The surface this binder covers combines a greasy, partly aromatic patch, an exposed strand, polar loops and a stretch of helix rich in acidic residues. It belongs to TsaE, a bacterial protein that helps make a modified base found in many tRNAs. The structures and the outcomes here are all computed, not measured: each effect comes from comparing how a structure prediction model scores the interfaces.

Target, TsaE (possibly one domain of it): MKLAEKNMSTNWVSHSVADTHKLAGSIASYIRPGDVLALCGTLASGKTTFVQGLCKSLGVSAPVNSPTFTLINEYSGKFPIYHFDCYRLESEEELFSLGYEEYFYGEGVVLIEWADRIRSLLPDYSIALTFHHDFSQETSRKIILECQDARQELCDSLL
Binder, starting design: PSIVEAFRELLEELRDWRLSYFSTRAGPNEVILVLIAEGPEVRQIHVFMVNDEQARRMVALVERAR

The two are predicted to dock like this:
Amino acid sequence: MKLAEKNMSTNWVSHSVADTHKLAGSIASYIRPGDVLALCGTLASGKTTFVQGLCKSLGVSAPVNSPTFTLINEYSGKFPIYHFDCYRLESEEELFSLGYEEYFYGEGVVLIEWADRIRSLLPDYSIALTFHHDFSQETSRKIILECQDARQELCDSLL
Amino acid sequence: PSIVEAFRELLEELRDWRLSYFSTRAGPNEVILVLIAEGPEVRQIHVFMVNDEQARRMVALVERAR
């Protein structure tokens, strides 16, 4: 298993859907073709809300929803966007059969919900966002961003 | 509901979409069935890991829907 070398970290607290969309919009300004965003966190932690905000900021007009089965939604925006949801993934063979490497190492932008289920397959340059539910405040979420130091601008964008 | 019935329900939701599919063997009695659905602005790829009998029934369903 290849260890990810993520040396940069920052965090953000969101109190609403609008806050999460604002964070997504800030990150969207720095997203490049080929980027892979790994989204981790519990159910109802804000991952899909973040994806919706990010896709909107990247020019997607189609409805953005989490898939029902282990599948890929492909959207057209500023560049191709590949939205994976690994919640129901039963075997890595499902990803191998889809040719996941063409997506992860290609020129589109990859958004992976429940990415911790496939941690060993993530590129070491992937950008990790971990969503934590704040149980003391119903609408509050803590979002931790981790990336390689070569992508420091992502962490700086959240300051 | 069973995986075959869930697949039938999905096909009903996608009745106006352009459908294609393929399958590949993943193990002795394990088949991965991939359904590709193309809508006006989005392309969806649905993946099912099923046994031989389930795969046969699901292929028959998608062929009827095409």

The binder's third strand runs through the middle of the interface. The backbones of its R43 and I45 hydrogen-bond with target strand residues E74 and I72, while F48 rests against target F69. Its second strand places I32 near target E93, E94 and S97. This starting design is the first template, and a variant replaces it only when predicted to be better.

### Variant 1: M49P

Q: M49, on the binder's third strand, lies against target S91 and E94. What does M49P do?

A: It is predicted to be advantageous, and it becomes the template. P49 keeps its contact with E94 and now meets E90 rather than S91. Proline is smaller and stiffer than methionine, which may suit this spot. Elsewhere, binder T24 and E41 gain hydrogen bonds to target S97 and A62, while V47 loses its contact with L98.

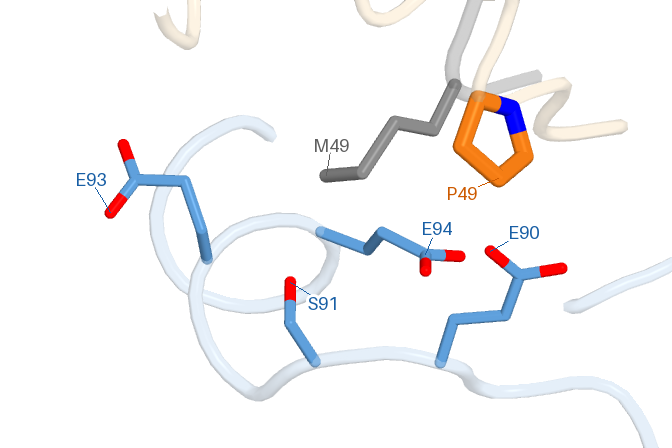
M49P beside target E90, S91, E93 and E94, with the old side chain in gray, the new one in orange and the target's residues in blue. Only one of the repeated predictions is pictured each time, with dashes for its possible hydrogen bonds; the description keeps to bonds found in a majority of the models.

### Variant 2: A26I + E30R + H46M

Q: A26 and E30, on the first two strands, have no steady target contact. H46, on the third, touches target F69 and T70 and hydrogen-bonds to T70. What happens when all three change?

A: Predicted affinity rises, and all three mutations carry forward. I26 and R30 now just reach target E93, while M46 keeps its contacts with F69 and T70 but gives up the hydrogen bond. Swapping a negative charge for a positive one near acidic E93 could plausibly help, but the mutations came together, so none can claim the credit.

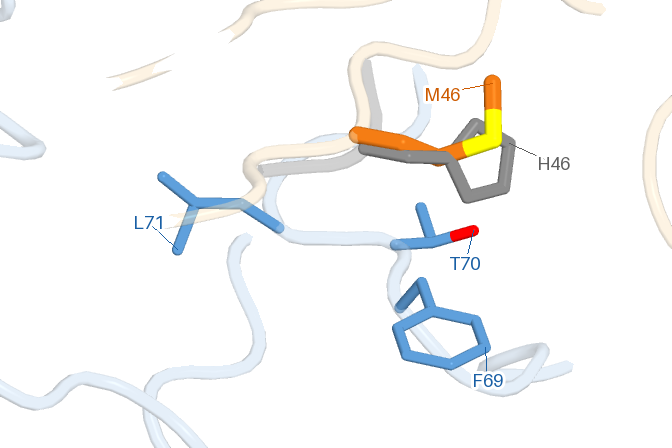
H46M beside target F69, T70 and L71.

### Variant 3: V34L + I45L + F48N

Q: Here V34 sits against target L98, I45 touches I72 and L98 and pairs through its backbone with L71 and I72, and F48 covers F69. Can the template take all three mutations?

A: No: the combination is predicted to be severely damaging, and the template stays. The model no longer places the binder reliably, so there are no new contacts to interpret. Putting polar asparagine where phenylalanine met an aromatic residue is one plausible cause, but this variant cannot separate it from the two leucines.

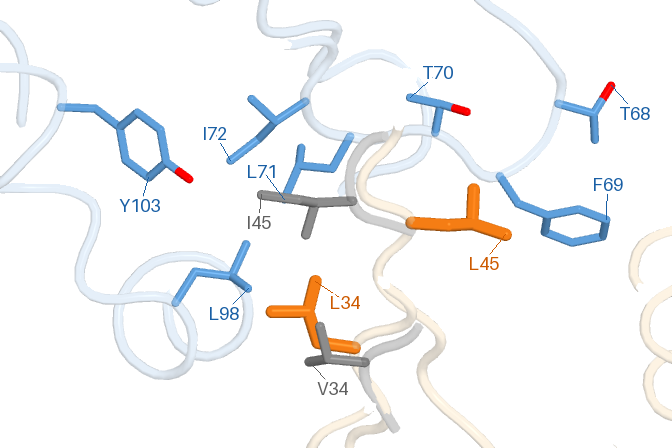
I45L and V34L, laid onto the template's pose, near target T68, F69, T70, L71, I72, L98 and Y103.

### Variant 4: T24V

Q: T24, on the first strand, only grazes target S97. What does a greasier side chain of similar size do?

A: T24V is predicted to be tolerated, with no real change in affinity, so the template stays. V24 lies more firmly against S97, yet that brings no predicted gain. The similar size of the two side chains may explain why the swap matters so little.

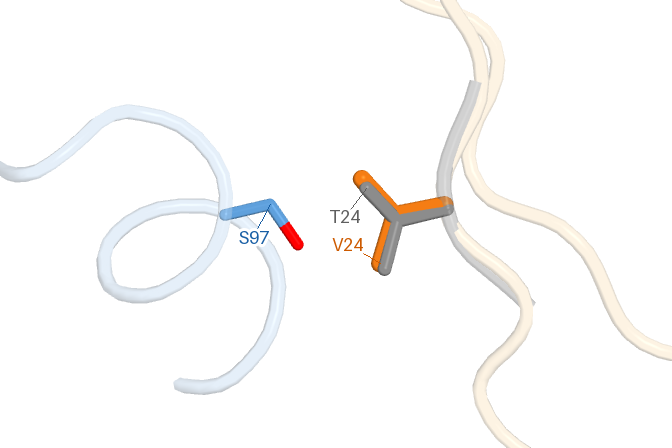
T24V beside target S97.

### Variant 5: E41D

Q: E41, in a loop, hydrogen-bonds to target S61 and touches A62. Does shortening it to aspartate matter?

A: Hardly, by the model: the variant is about as likely to bind as the template, which is kept. D41 still touches A62 but loses the hydrogen bond to S61, perhaps because its side chain is shorter. That bond does not seem essential here.

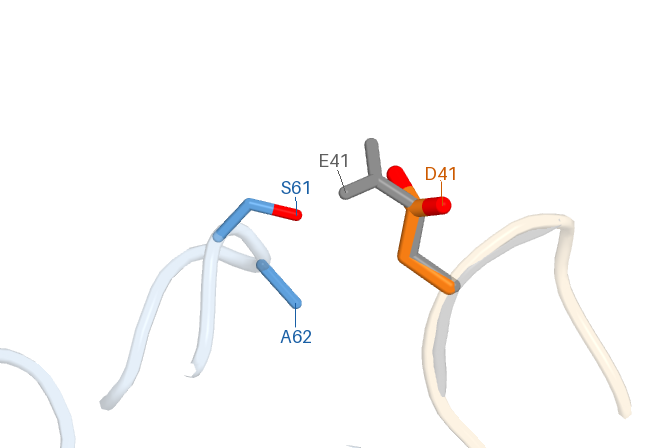
E41D beside target S61 and A62.

### Variant 6: P49I

Q: In the current template, P49 rests against target E94. Does isoleucine do the job as well?

A: About as well: predicted affinity stays level, and proline is kept. I49 holds the same contact with E94. Both side chains are more compact than the original methionine, which fits the idea that bulk and flexibility are unhelpful here.

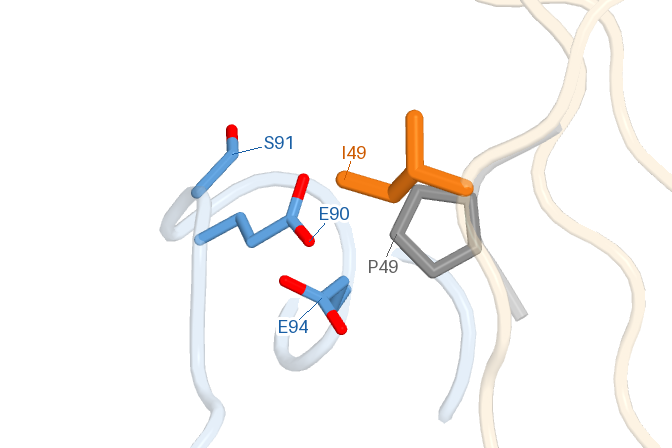
P49I beside target E90, S91 and E94.

### Variant 7: V34E + E41Q + Q44H

Q: V34 touches target L98, E41 bonds to S61 and touches A62, and Q44 touches T70 and hydrogen-bonds to N73. What if all three change?

A: The set is predicted to be tolerated, and the template does not move. E34 still reaches L98, Q41 keeps the bond to S61 but not the contact with A62, and H44 keeps its bond to N73 while shifting from T70 to P67. The survival of most of these contacts may explain the even result, although opposing effects could also be cancelling out.

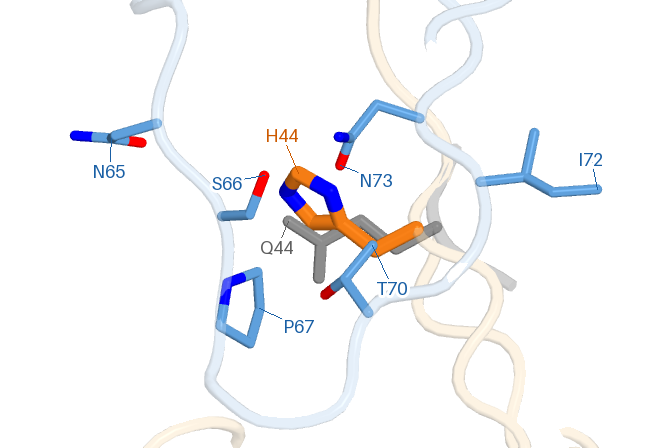
Q44H beside target N65, S66, P67, T70, I72 and N73.

### Variant 8: V42G

Q: V42, in the loop before the third strand, lies against target Y75. What if its side chain is removed?

A: The variant is predicted to bind more weakly, and valine stays. G42 loses Y75 and only grazes E74. With no side chain, glycine has nothing greasy to offer the tyrosine, a likely reason for the drop. Nearby, binder Q44 trades its hydrogen bond to N73 for one to T70.

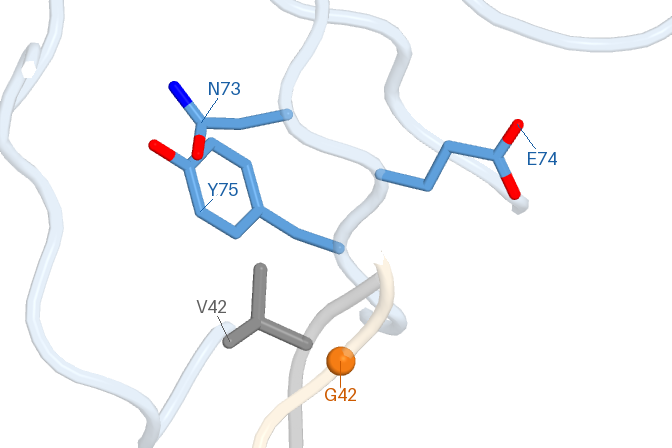
V42G beside target N73, E74 and Y75.

### Variant 9: V47P + D52A

Q: V47, on the third strand, touches target L71, E94 and L98, while D52, on the second helix, has no steady target contact. What does changing both do?

A: The pair is predicted to be advantageous and becomes the template. The contacts do not explain why: P47 keeps L71 and E94 but loses L98, A52 still touches nothing on the target, and binder I3 loses F69. Nor can the gain be assigned to either mutation.

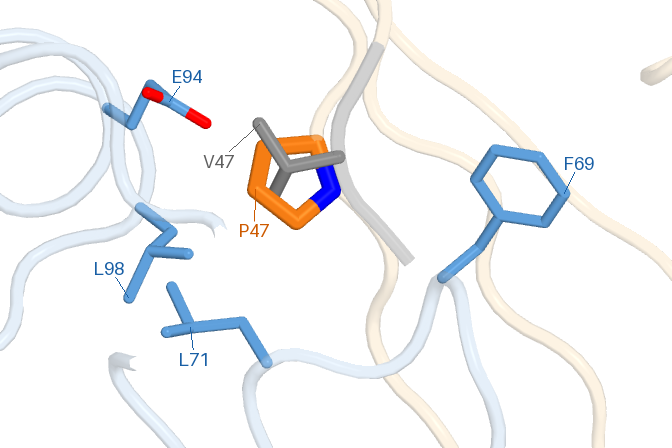
V47P beside target F69, L71, E94 and L98.

### Variant 10: L10M + E41D + F48I

Q: L10, on the first helix, and F48 both lie against target F69, while E41 bonds to S61 and A62. How does the new template take this trio?

A: Badly: predicted affinity falls a long way, and the template stays. M10 and I48 still touch F69, but D41 loses its hydrogen bonds. E41D alone was tolerated on the earlier template, so suspicion shifts to the other two. Losing the aromatic ring at 48 is a plausible cause, though not one isolated here.

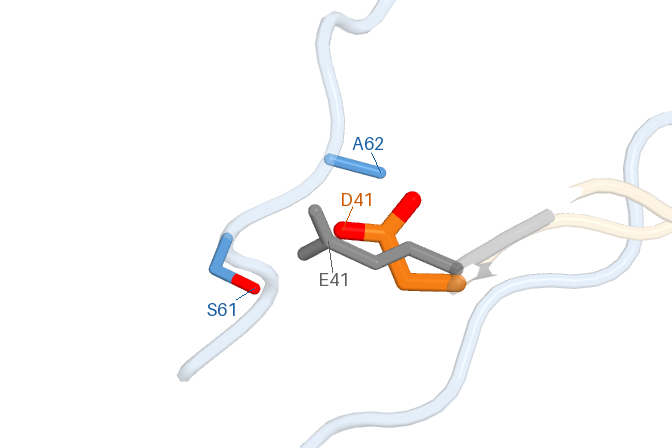
E41D beside target S61 and A62.

### Variant 11: T24V, on the newer template

Q: T24 still only grazes target S97. Does T24V behave differently now?

A: No, it is again predicted to be tolerated, and threonine remains. V24 settles against S97 as before, while binder I32 loses its contact with E93. The same result on two templates suggests that this edge position accepts either side chain.

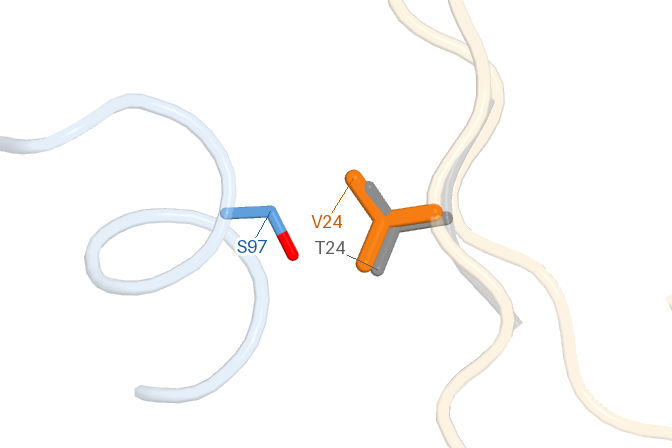
T24V, on the newer template, beside target S97.

### Variant 12: F48L

Q: With F48 as the only change, can leucine replace it against target F69?

A: Not fully: the variant is less likely to bind, by the model, and phenylalanine stays. L48 still touches F69, so a greasy contact alone seems not to be enough. Leucine has no aromatic ring to set against the target's, which may be what is missing.

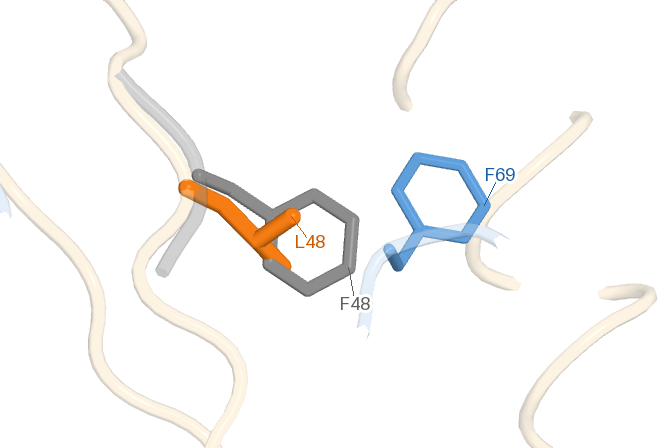
F48L beside target F69.

### Variant 13: F48N

Q: What if position 48 becomes polar, again with nothing else changed?

A: F48N is predicted to be strongly damaging, and the template is kept. Yet N48 gains contacts: its side chain hydrogen-bonds to the backbone of T68 and F69, its backbone pairs with F69, and it touches F69, L71 and R88. Binder E41 meanwhile loses its bonds to S61 and A62. The new polar bonds apparently do not make up for the lost greasy ring.

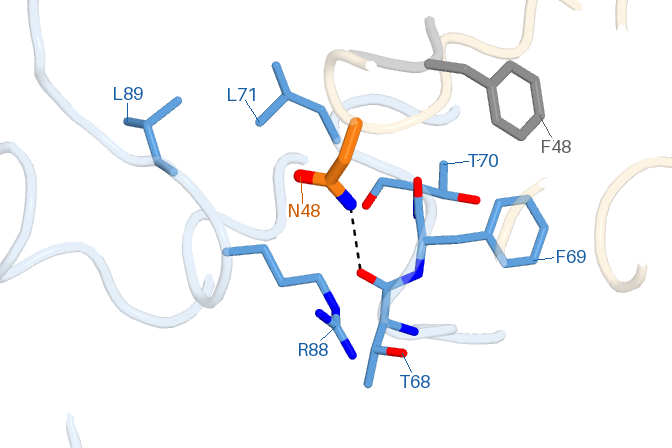
F48N, with the old binder laid onto the new pose, near target T68, F69, T70, L71, R88 and L89.

### Variant 14: I32D

Q: I32, on the second strand, lies against target E93, E94 and S97. What does an acidic side chain do there?

A: It is predicted to be damaging, and isoleucine stays. D32 gains a hydrogen bond to S97 but loses both glutamates, and binder I26, P47 and P49 each lose a contact with this acidic stretch. Repulsion between like charges is the likely reason.

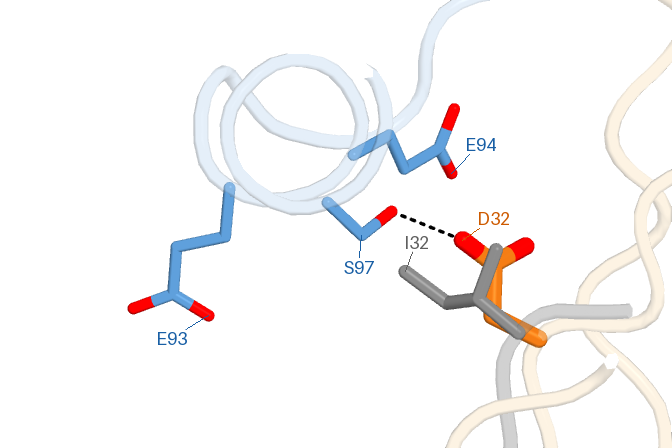
I32D beside target E93, E94 and S97.

### Variant 15: R43K + F48Y

Q: R43 forms a salt bridge and backbone hydrogen bonds with target E74, and F48 covers F69. Lysine keeps the charge and tyrosine keeps the ring, so does the pair hold up?

A: It does not: the variant is predicted to bind far more weakly, and the template stays. The model gives no reliable placement, so the contacts cannot say which mutation is to blame. Tyrosine's added hydroxyl may be unwelcome in a greasy spot, but that remains a guess.

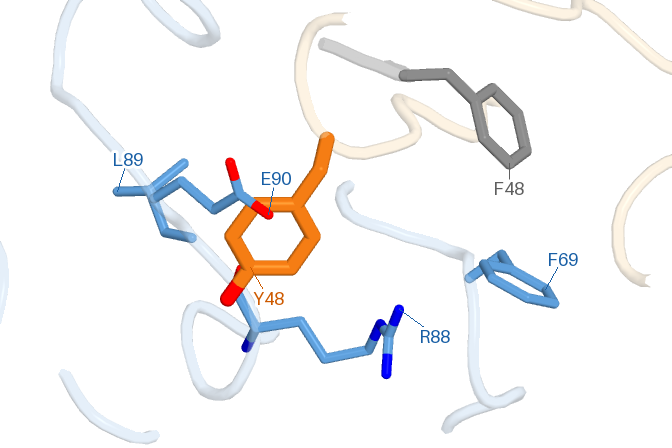
F48Y, laid onto the template's pose, near target F69, R88, L89 and E90.

### Variant 16: I26L

Q: I26, on the first strand, touches target E93. Does leucine change anything?

A: Very little: it is predicted to be tolerated, and the template is unchanged. L26 keeps the contact with E93, although binder I32 loses S97. The two side chains are similar in size and greasiness, which probably explains the even result.

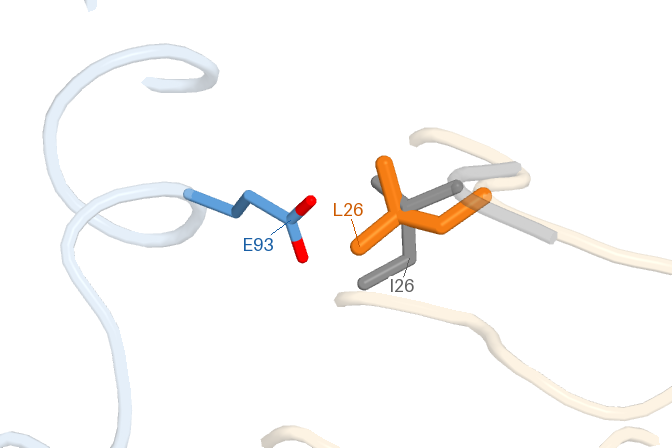
I26L beside target E93.

### The best design, and what this target wants

The best design overall is the V47P + D52A variant, which also carries M49P, A26I, E30R and H46M. It is predicted to bind far more tightly than the starting design.

Final binder: PSIVEAFRELLEELRDWRLSYFSTRIGPNRVILVLIAEGPEVRQIMPFPVNAEQARRMVALVERAR

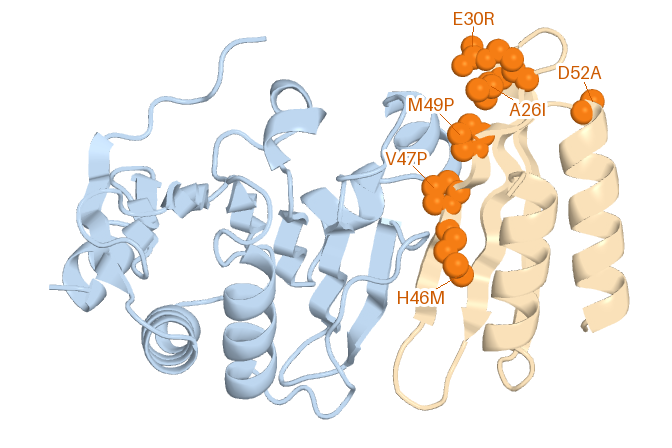
The whole final complex, with the target in pale blue, the binder in pale orange and the side chains that differ from the start as orange spheres.

The predictions favor a phenylalanine at binder position 48, against target F69. Leucine and asparagine each do worse there on their own, asparagine by far; isoleucine and tyrosine appear only in failed combinations, so the case against them is weaker.

Position 32 favors a greasy side chain beside E93, E94 and S97, and aspartate is one to avoid. Position 42 favors a side chain that can cover Y75, as valine does and glycine cannot. Position 49 favors something compact, with proline and isoleucine about equal.

R43 and I45 line up with the target's strand, and R43 also pairs its charge with E74. Both look worth keeping, but they were changed only alongside F48, so their own weight is unknown. The gains that came with I26, R30 and M46, and later with P47 and A52, belong to groups rather than to single residues.

Other places are forgiving: threonine or valine at 24, isoleucine or leucine at 26, and glutamate or aspartate at 41. For a new binder, the predictions favor settling the aromatic contact with F69 first, keeping acidic side chains away from position 32, and using the forgiving positions for variety.